# Refining a minibinder against a DUF402 protein

The target is a DUF402 domain-containing protein from Actinomycetes, and the binder is a helical miniprotein of 87 residues.

Target sequence: MPNPELACTPDWRRTGNSYFPVAAMVDGQWWVLRINCFPDHALWTLFVNGEPRFDIDDTPPSWGKPSDPSAPLLDQQAAWEALGPVRDLVAYGSEVGDPCDNPFCCG

Starting binder: SPLDALIRAKLRGFRSFLLGAVEELKILGSEELERAFIQLAKDAHAAAVKYVGLDLNDPRAIEELLRQMEGFERQMEEIKRIIKRNQ

In silico complex, binder last:
Amino acid sequence: MPNPELACTPDWRRTGNSYFPVAAMVDGQWWVLRINCFPDHALWTLFVNGEPRFDIDDTPPSWGKPSDPSAPLLDQQAAWEALGPVRDLVAYGSEVGDPCDNPFCCG
Amino acid sequence: SPLDALIRAKLRGFRSFLLGAVEELKILGSEELERAFIQLAKDAHAAAVKYVGLDLNDPRAIEELLRQMEGFERQMEEIKRIIKRNQ
Repeated sequence: MPNPELACTPDWRRTGNSYFPVAAMVDGQWWVLRINCFPDHALWTLFVNGEPRFDIDDTPPSWGKPSDPSAPLLDQQAAWEALGPVRDLVAYGSEVGDPCDNPFCCG
Repeated sequence: SPLDALIRAKLRGFRSFLLGAVEELKILGSEELERAFIQLAKDAHAAAVKYVGLDLNDPRAIEELLRQMEGFERQMEEIKRIIKRNQ
């Protein structure tokens, strides 16, 4: 079954982090979206408890607009928990040991 | 929102187009193509940054972003002309 997360309806919340601006708690696991350097890479990558799932050019309708600035902000503890596993994965490709150093996307 | 869907579709289309154009750049090696590619990529990046922070309840912000994206069709046509000219 390809990418079952696309059919879910996560409750996206703001994290306060510029690189990983939104997260959602889904079935006991933190889902986190990283902003990638568009258009060199797809706009988002989904991580679930720090494990990369897939790149996303166009989020599905079931997710709404995850980065909507009117969305609620996670409290400090929740944001810390959500972002812990992805803290070192800012650069595209860092999740597979090959961080992008292209000056157009990773400065 | 239909406008949200429209903006996302445009961003996806720009990226898809640029991925195809980079393959032509690898083949042709044209500096003219490279400059046009870089300019569209920079403009698409700026639009994506504005989209990420876009408040869907702010119609002025939506209209401004759509206006910024209006020029991308002309840039894509220019890139197509450069590719054809160098084949």

The site consists mostly of loops. The target offers nonpolar surface at F38, P39 and F104, an acidic stretch at D57 and D58, and a region where strand residues I35 and W44 lie near the loop carrying K65. The binder meets these with its first two helices and the loop after helix 2.

All structures and effects described here come from computation, with no experimental measurement. Each round mutates the running best, initially the starting binder, and is compared with it.

## Round 1: H45->L and Y51->W

In helix 2, binder H45 hydrogen-bonds to the backbone of target F38, while binder Y51 rests against target K65 and bonds to it through its own backbone. The double mutant is predicted to bind far worse. No reliable placement on the target emerges. Leucine cannot replace histidine's hydrogen bond, and tryptophan may fit poorly, but their effects cannot be separated.

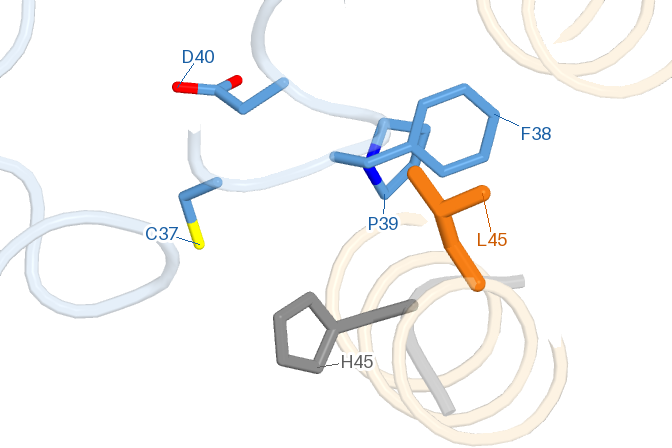
H45->L laid onto the earlier pose near target F38 and P39, with the old side chain gray, the new one orange and target residues blue. Each close-up shows one of several predicted models, with close polar atoms joined by dashes; the description keeps to bonds found in a majority of the models.

## Round 2: R15->S

Binder R15, in helix 1, lies against target F38, P39, H41 and A42, hydrogen-bonds to that loop's backbone and forms a salt bridge with target D57. Serine is predicted to weaken binding severely, and the binder's position becomes uncertain. A short, neutral side chain probably cannot reach both the loop and the acid.

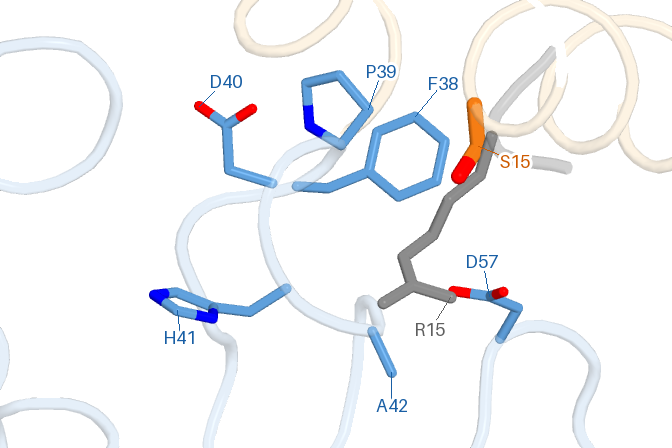
R15->S beside target F38, P39, H41 and D57.

## Round 3: Y51->E

This time binder Y51, which leans on target K65, changes alone. Glutamate is predicted to destabilize the complex greatly, leaving no trustworthy model of the interface. Although an acid beside lysine looks attractive, the ring's packing against the lysine's hydrocarbon stem may matter more than a possible charge pair.

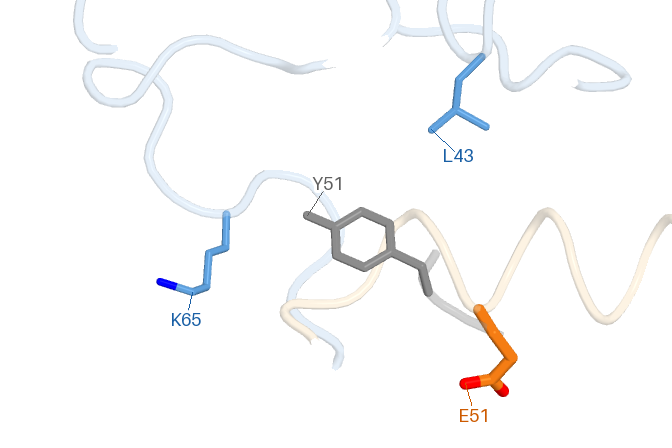
Y51->E with target L43 and K65.

## Round 4: R8->N

From helix 1, binder R8 makes a salt bridge with target D58 and a hydrogen bond to the backbone of target T59. With asparagine, the design is predicted to bind much worse. Its docking is unresolved, but the likely cause is the loss of arginine's charge and reach.

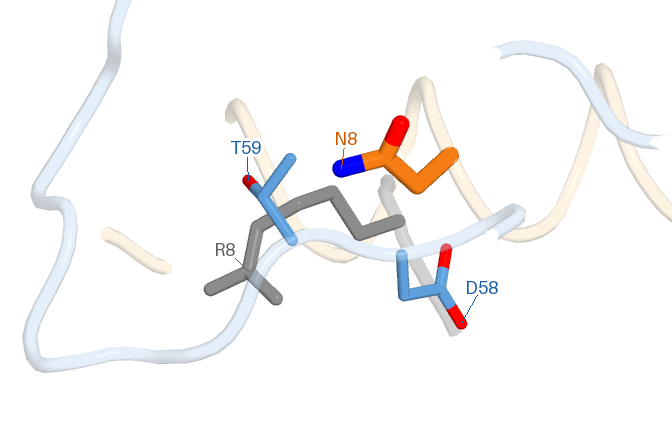
R8->N next to target D58 and T59.

## Round 5: A44->Y

Binder A44, in helix 2, only grazes target F38 and P39. Tyrosine here is predicted to weaken binding sharply, and no dependable bound arrangement is found. Light contact need not mean spare room: the ring probably crowds the target loop.

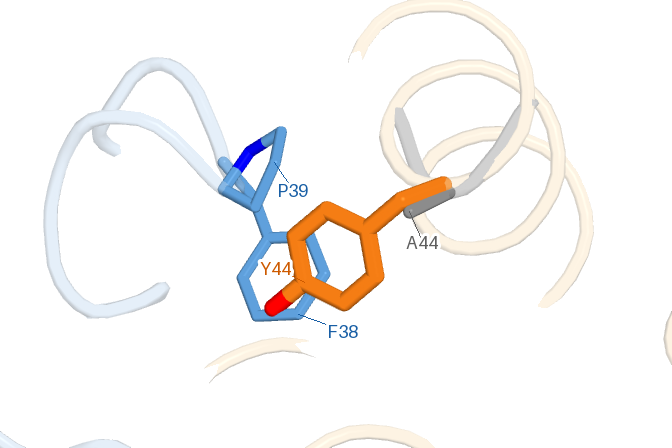
A44->Y overlaid on the earlier pose, with target F38 and P39.

## Round 6: L18->F

In helix 1, binder L18 touches target P39. Phenylalanine is predicted to strengthen binding, and this variant becomes the running best. The ring keeps the proline contact and also reaches target D40 and F104, while binder R8 gains a hydrogen bond to target T59. The broader aromatic face plausibly helps by bridging two target loops.

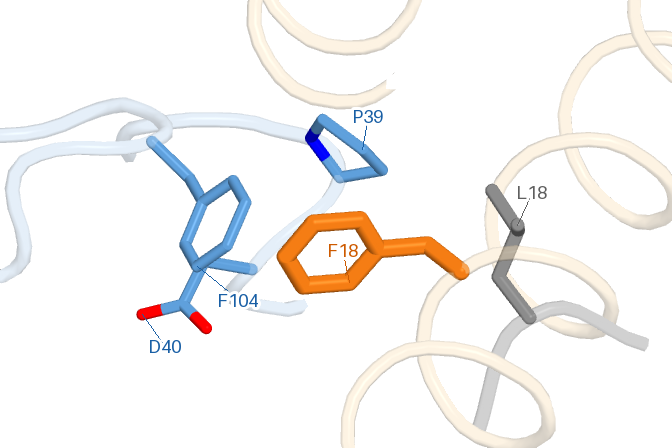
L18->F among target P39, D40 and F104.

## Round 7: A41->L and A48->N

Both alanines lie in the binder's helix 2. A41 brushes target F38, P39 and F104, and A48 sits against target F38. Together the mutations are predicted to destabilize the complex severely, with no convincing placement of the binder. Leucine may be too large, or asparagine too polar beside the ring; either or both could be responsible.

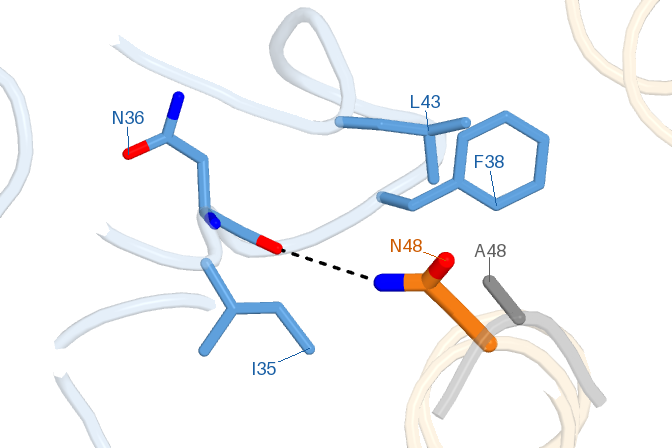
A48->N near target I35, N36, F38 and L43.

## Round 8: V52->W

At the end of helix 2, binder V52 nestles against target I35 and W44, and its backbone bonds to target K65 and S67. The tryptophan variant is predicted to bind far worse. The new ring touches target L43, W44, T59 and P66, and other binder residues gain contacts, but the links from this position to target I35 and K65 disappear. A compact nonpolar fit seems to be worth more than extra contact.

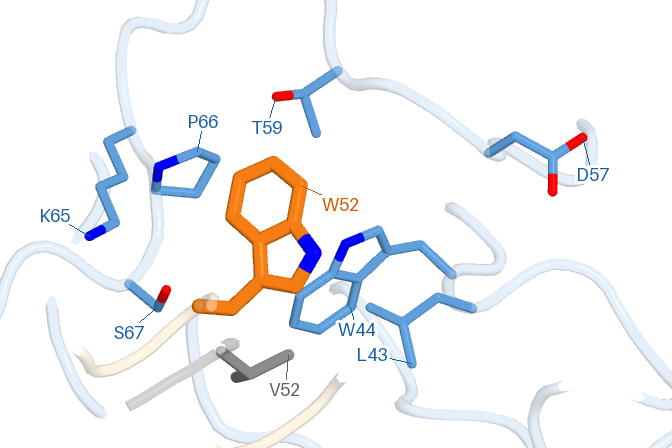
V52->W with target L43, W44, T59, K65, P66 and S67.

## Round 9: L40->F

Binder L40, in helix 2, has no lasting contact with the target. Phenylalanine is predicted to stabilize the complex, so it joins L18->F in the running best. It makes no consistent target contact either, so the interface does not explain the gain. An effect on the binder's own packing is one possibility.

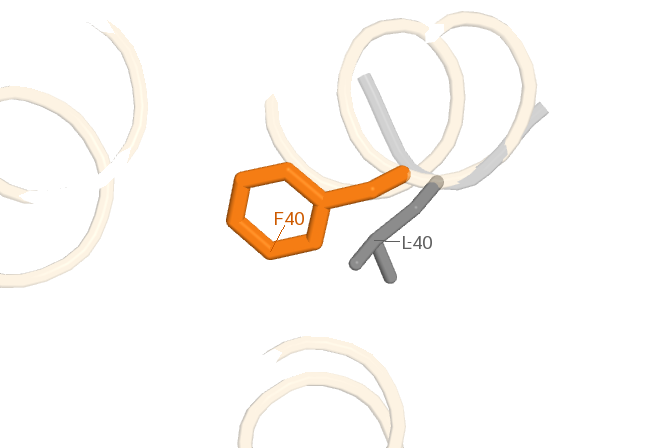
L40->F, with no target residue close enough to draw.

## Round 10: R8->N and H45->V

Binder R8 now pairs with target D58 and hydrogen-bonds to target T59 and G64. Binder H45 touches target F38 and bonds to its backbone. Replacing both is predicted to weaken binding greatly, and the complex cannot be modelled with confidence. R8->N was damaging alone and may suffice to explain this, so the cost of losing histidine remains unknown.

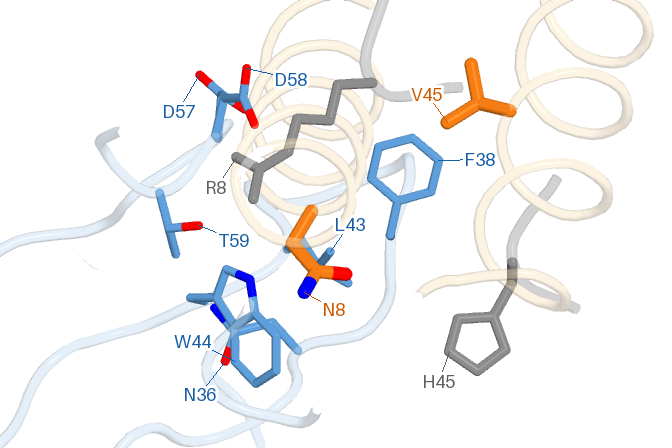
R8->N and H45->V superimposed on the earlier pose, near target F38, D58 and T59.

## Round 11: A44->R

In the running best, binder A44 rests on target P39. The arginine variant is predicted to bind much worse and has no well-defined position on the target. Since tyrosine fares similarly despite its different chemistry, bulk is the likely problem.

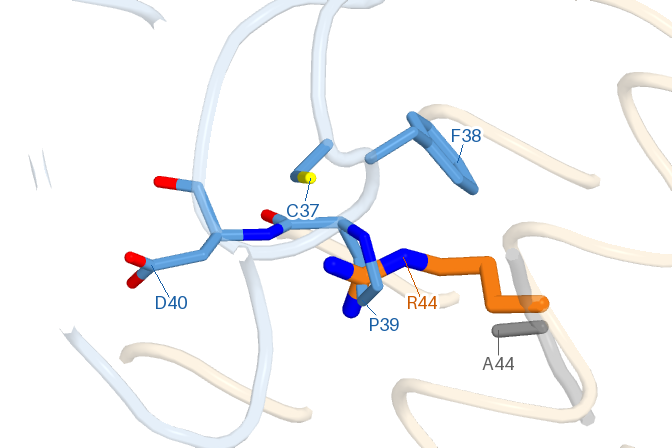
A44->R laid onto the earlier pose beside target C37, F38, P39 and D40.

## Round 12: V52->E

Binder V52 still contacts target I35 and W44, with backbone bonds to target K65 and S67. Glutamate is predicted to destabilize the complex by a wide margin. The binder shifts, its E52 finds no stable partner, and its R8 loses the salt bridge to target D58 and the backbone bond to target T59. Like tryptophan, a charged side chain appears mismatched to a small nonpolar niche.

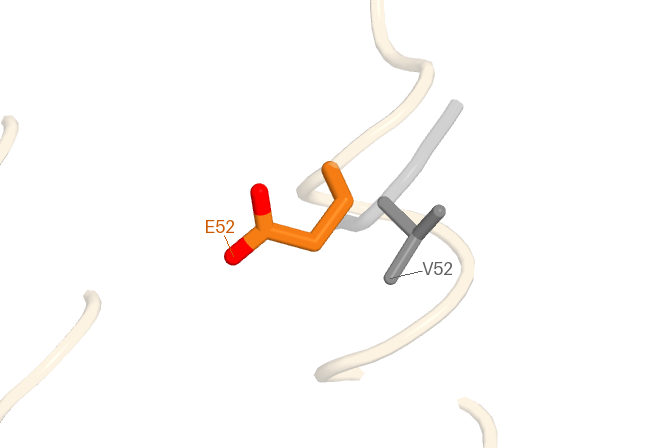
V52->E, with the old binder laid onto the new pose and no target residue near enough to draw.

## Round 13: F37->L and F72->V

Binder F37, in helix 2, lies against target F104, whereas binder F72, in helix 3, has no persistent target contact. The pair is predicted to strengthen binding, and both mutations enter the running best. Binder L37 still touches target F104, binder V72 stays out of the interface, and binder I38 gains contact with target P103. A smaller side chain may let helix 2 settle closer, though neither mutation can be credited alone.

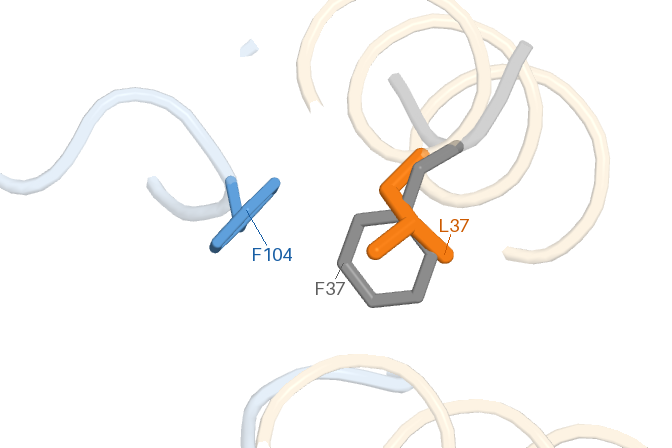
F37->L beside target F104.

## Round 14: I38->V and D55->F

Binder I38 contacts target P103 and F104 from helix 2, and binder D55, in the following loop, touches target P69. This combination is predicted to bind far worse, yielding no credible bound structure. Valine may reach less well, or phenylalanine may disturb the loop, but the cause is unresolved.

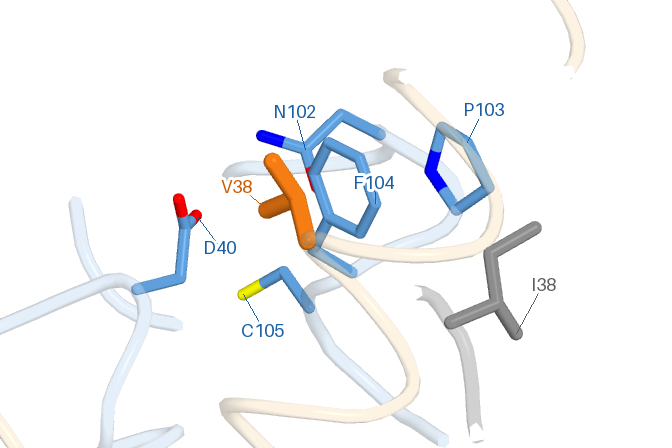
I38->V overlaid on the earlier pose, near target P103 and F104.

## Round 15: L11->T

In helix 1, binder L11 sits against target F38. Threonine is predicted to leave binding about the same, and the running best keeps leucine. The contact persists, which suggests that threonine's methyl group supplies enough nonpolar surface here.

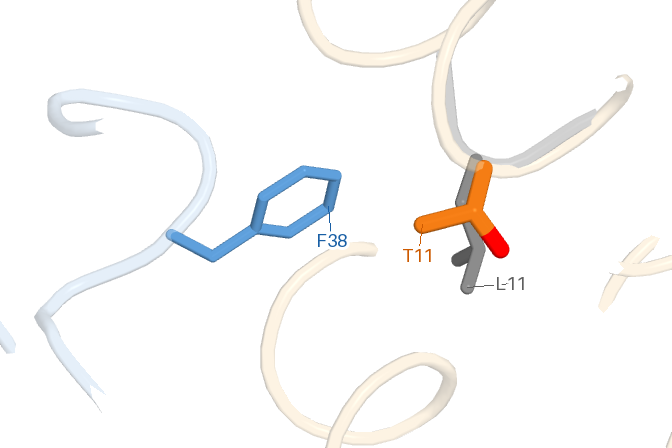
L11->T next to target F38.

## Round 16: F14->W

One helical turn along, binder F14 also touches target F38. Predicted binding is essentially unchanged with tryptophan, so the mutation is not kept. The larger ring maintains that contact, while binder A41 loses its contact with target P39. The extra bulk seems tolerated without adding anything useful.

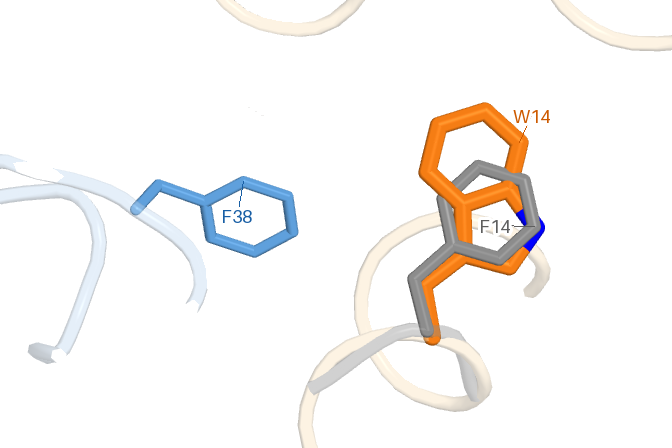
F14->W alongside target F38.

## What this target wants from a binder

The best design overall comes from round 13 and carries L18->F, F37->L, L40->F and F72->V. It is predicted to bind far better than the starting binder.

Final binder: SPLDALIRAKLRGFRSFFLGAVEELKILGSEELERALIQFAKDAHAAAVKYVGLDLNDPRAIEELLRQMEGVERQMEEIKRIIKRNQ

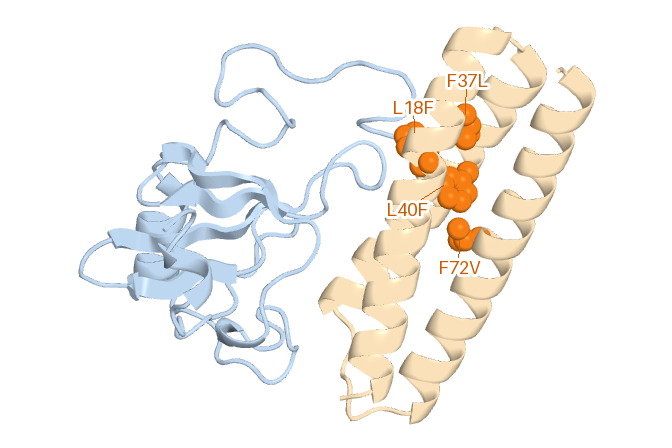
The final complex, with the target pale blue, the binder pale orange and side chains that differ from the start as orange spheres.

On the binder's helix 1, the predictions favor arginines at 8 and 15, long and charged enough to engage target D58 and D57 and the nearby backbone. They also favor phenylalanine at binder position 18, spanning target P39 and F104. Binder positions 11 and 14 are more forgiving, accepting threonine and tryptophan respectively.

On helix 2, they favor a small residue at 44, tyrosine at 51 against target K65, and compact, nonpolar valine at 52 against target I35 and W44. Binder F40 and the L37 and V72 pair are also preferred, for less clear reasons. Binder I38, A41, H45, A48 and D55 are prudent to keep, although they were changed only in double mutants.

The predictions argue against swapping either arginine for a short neutral residue, adding bulk at binder position 44 or 52, and placing glutamate at 51 or 52.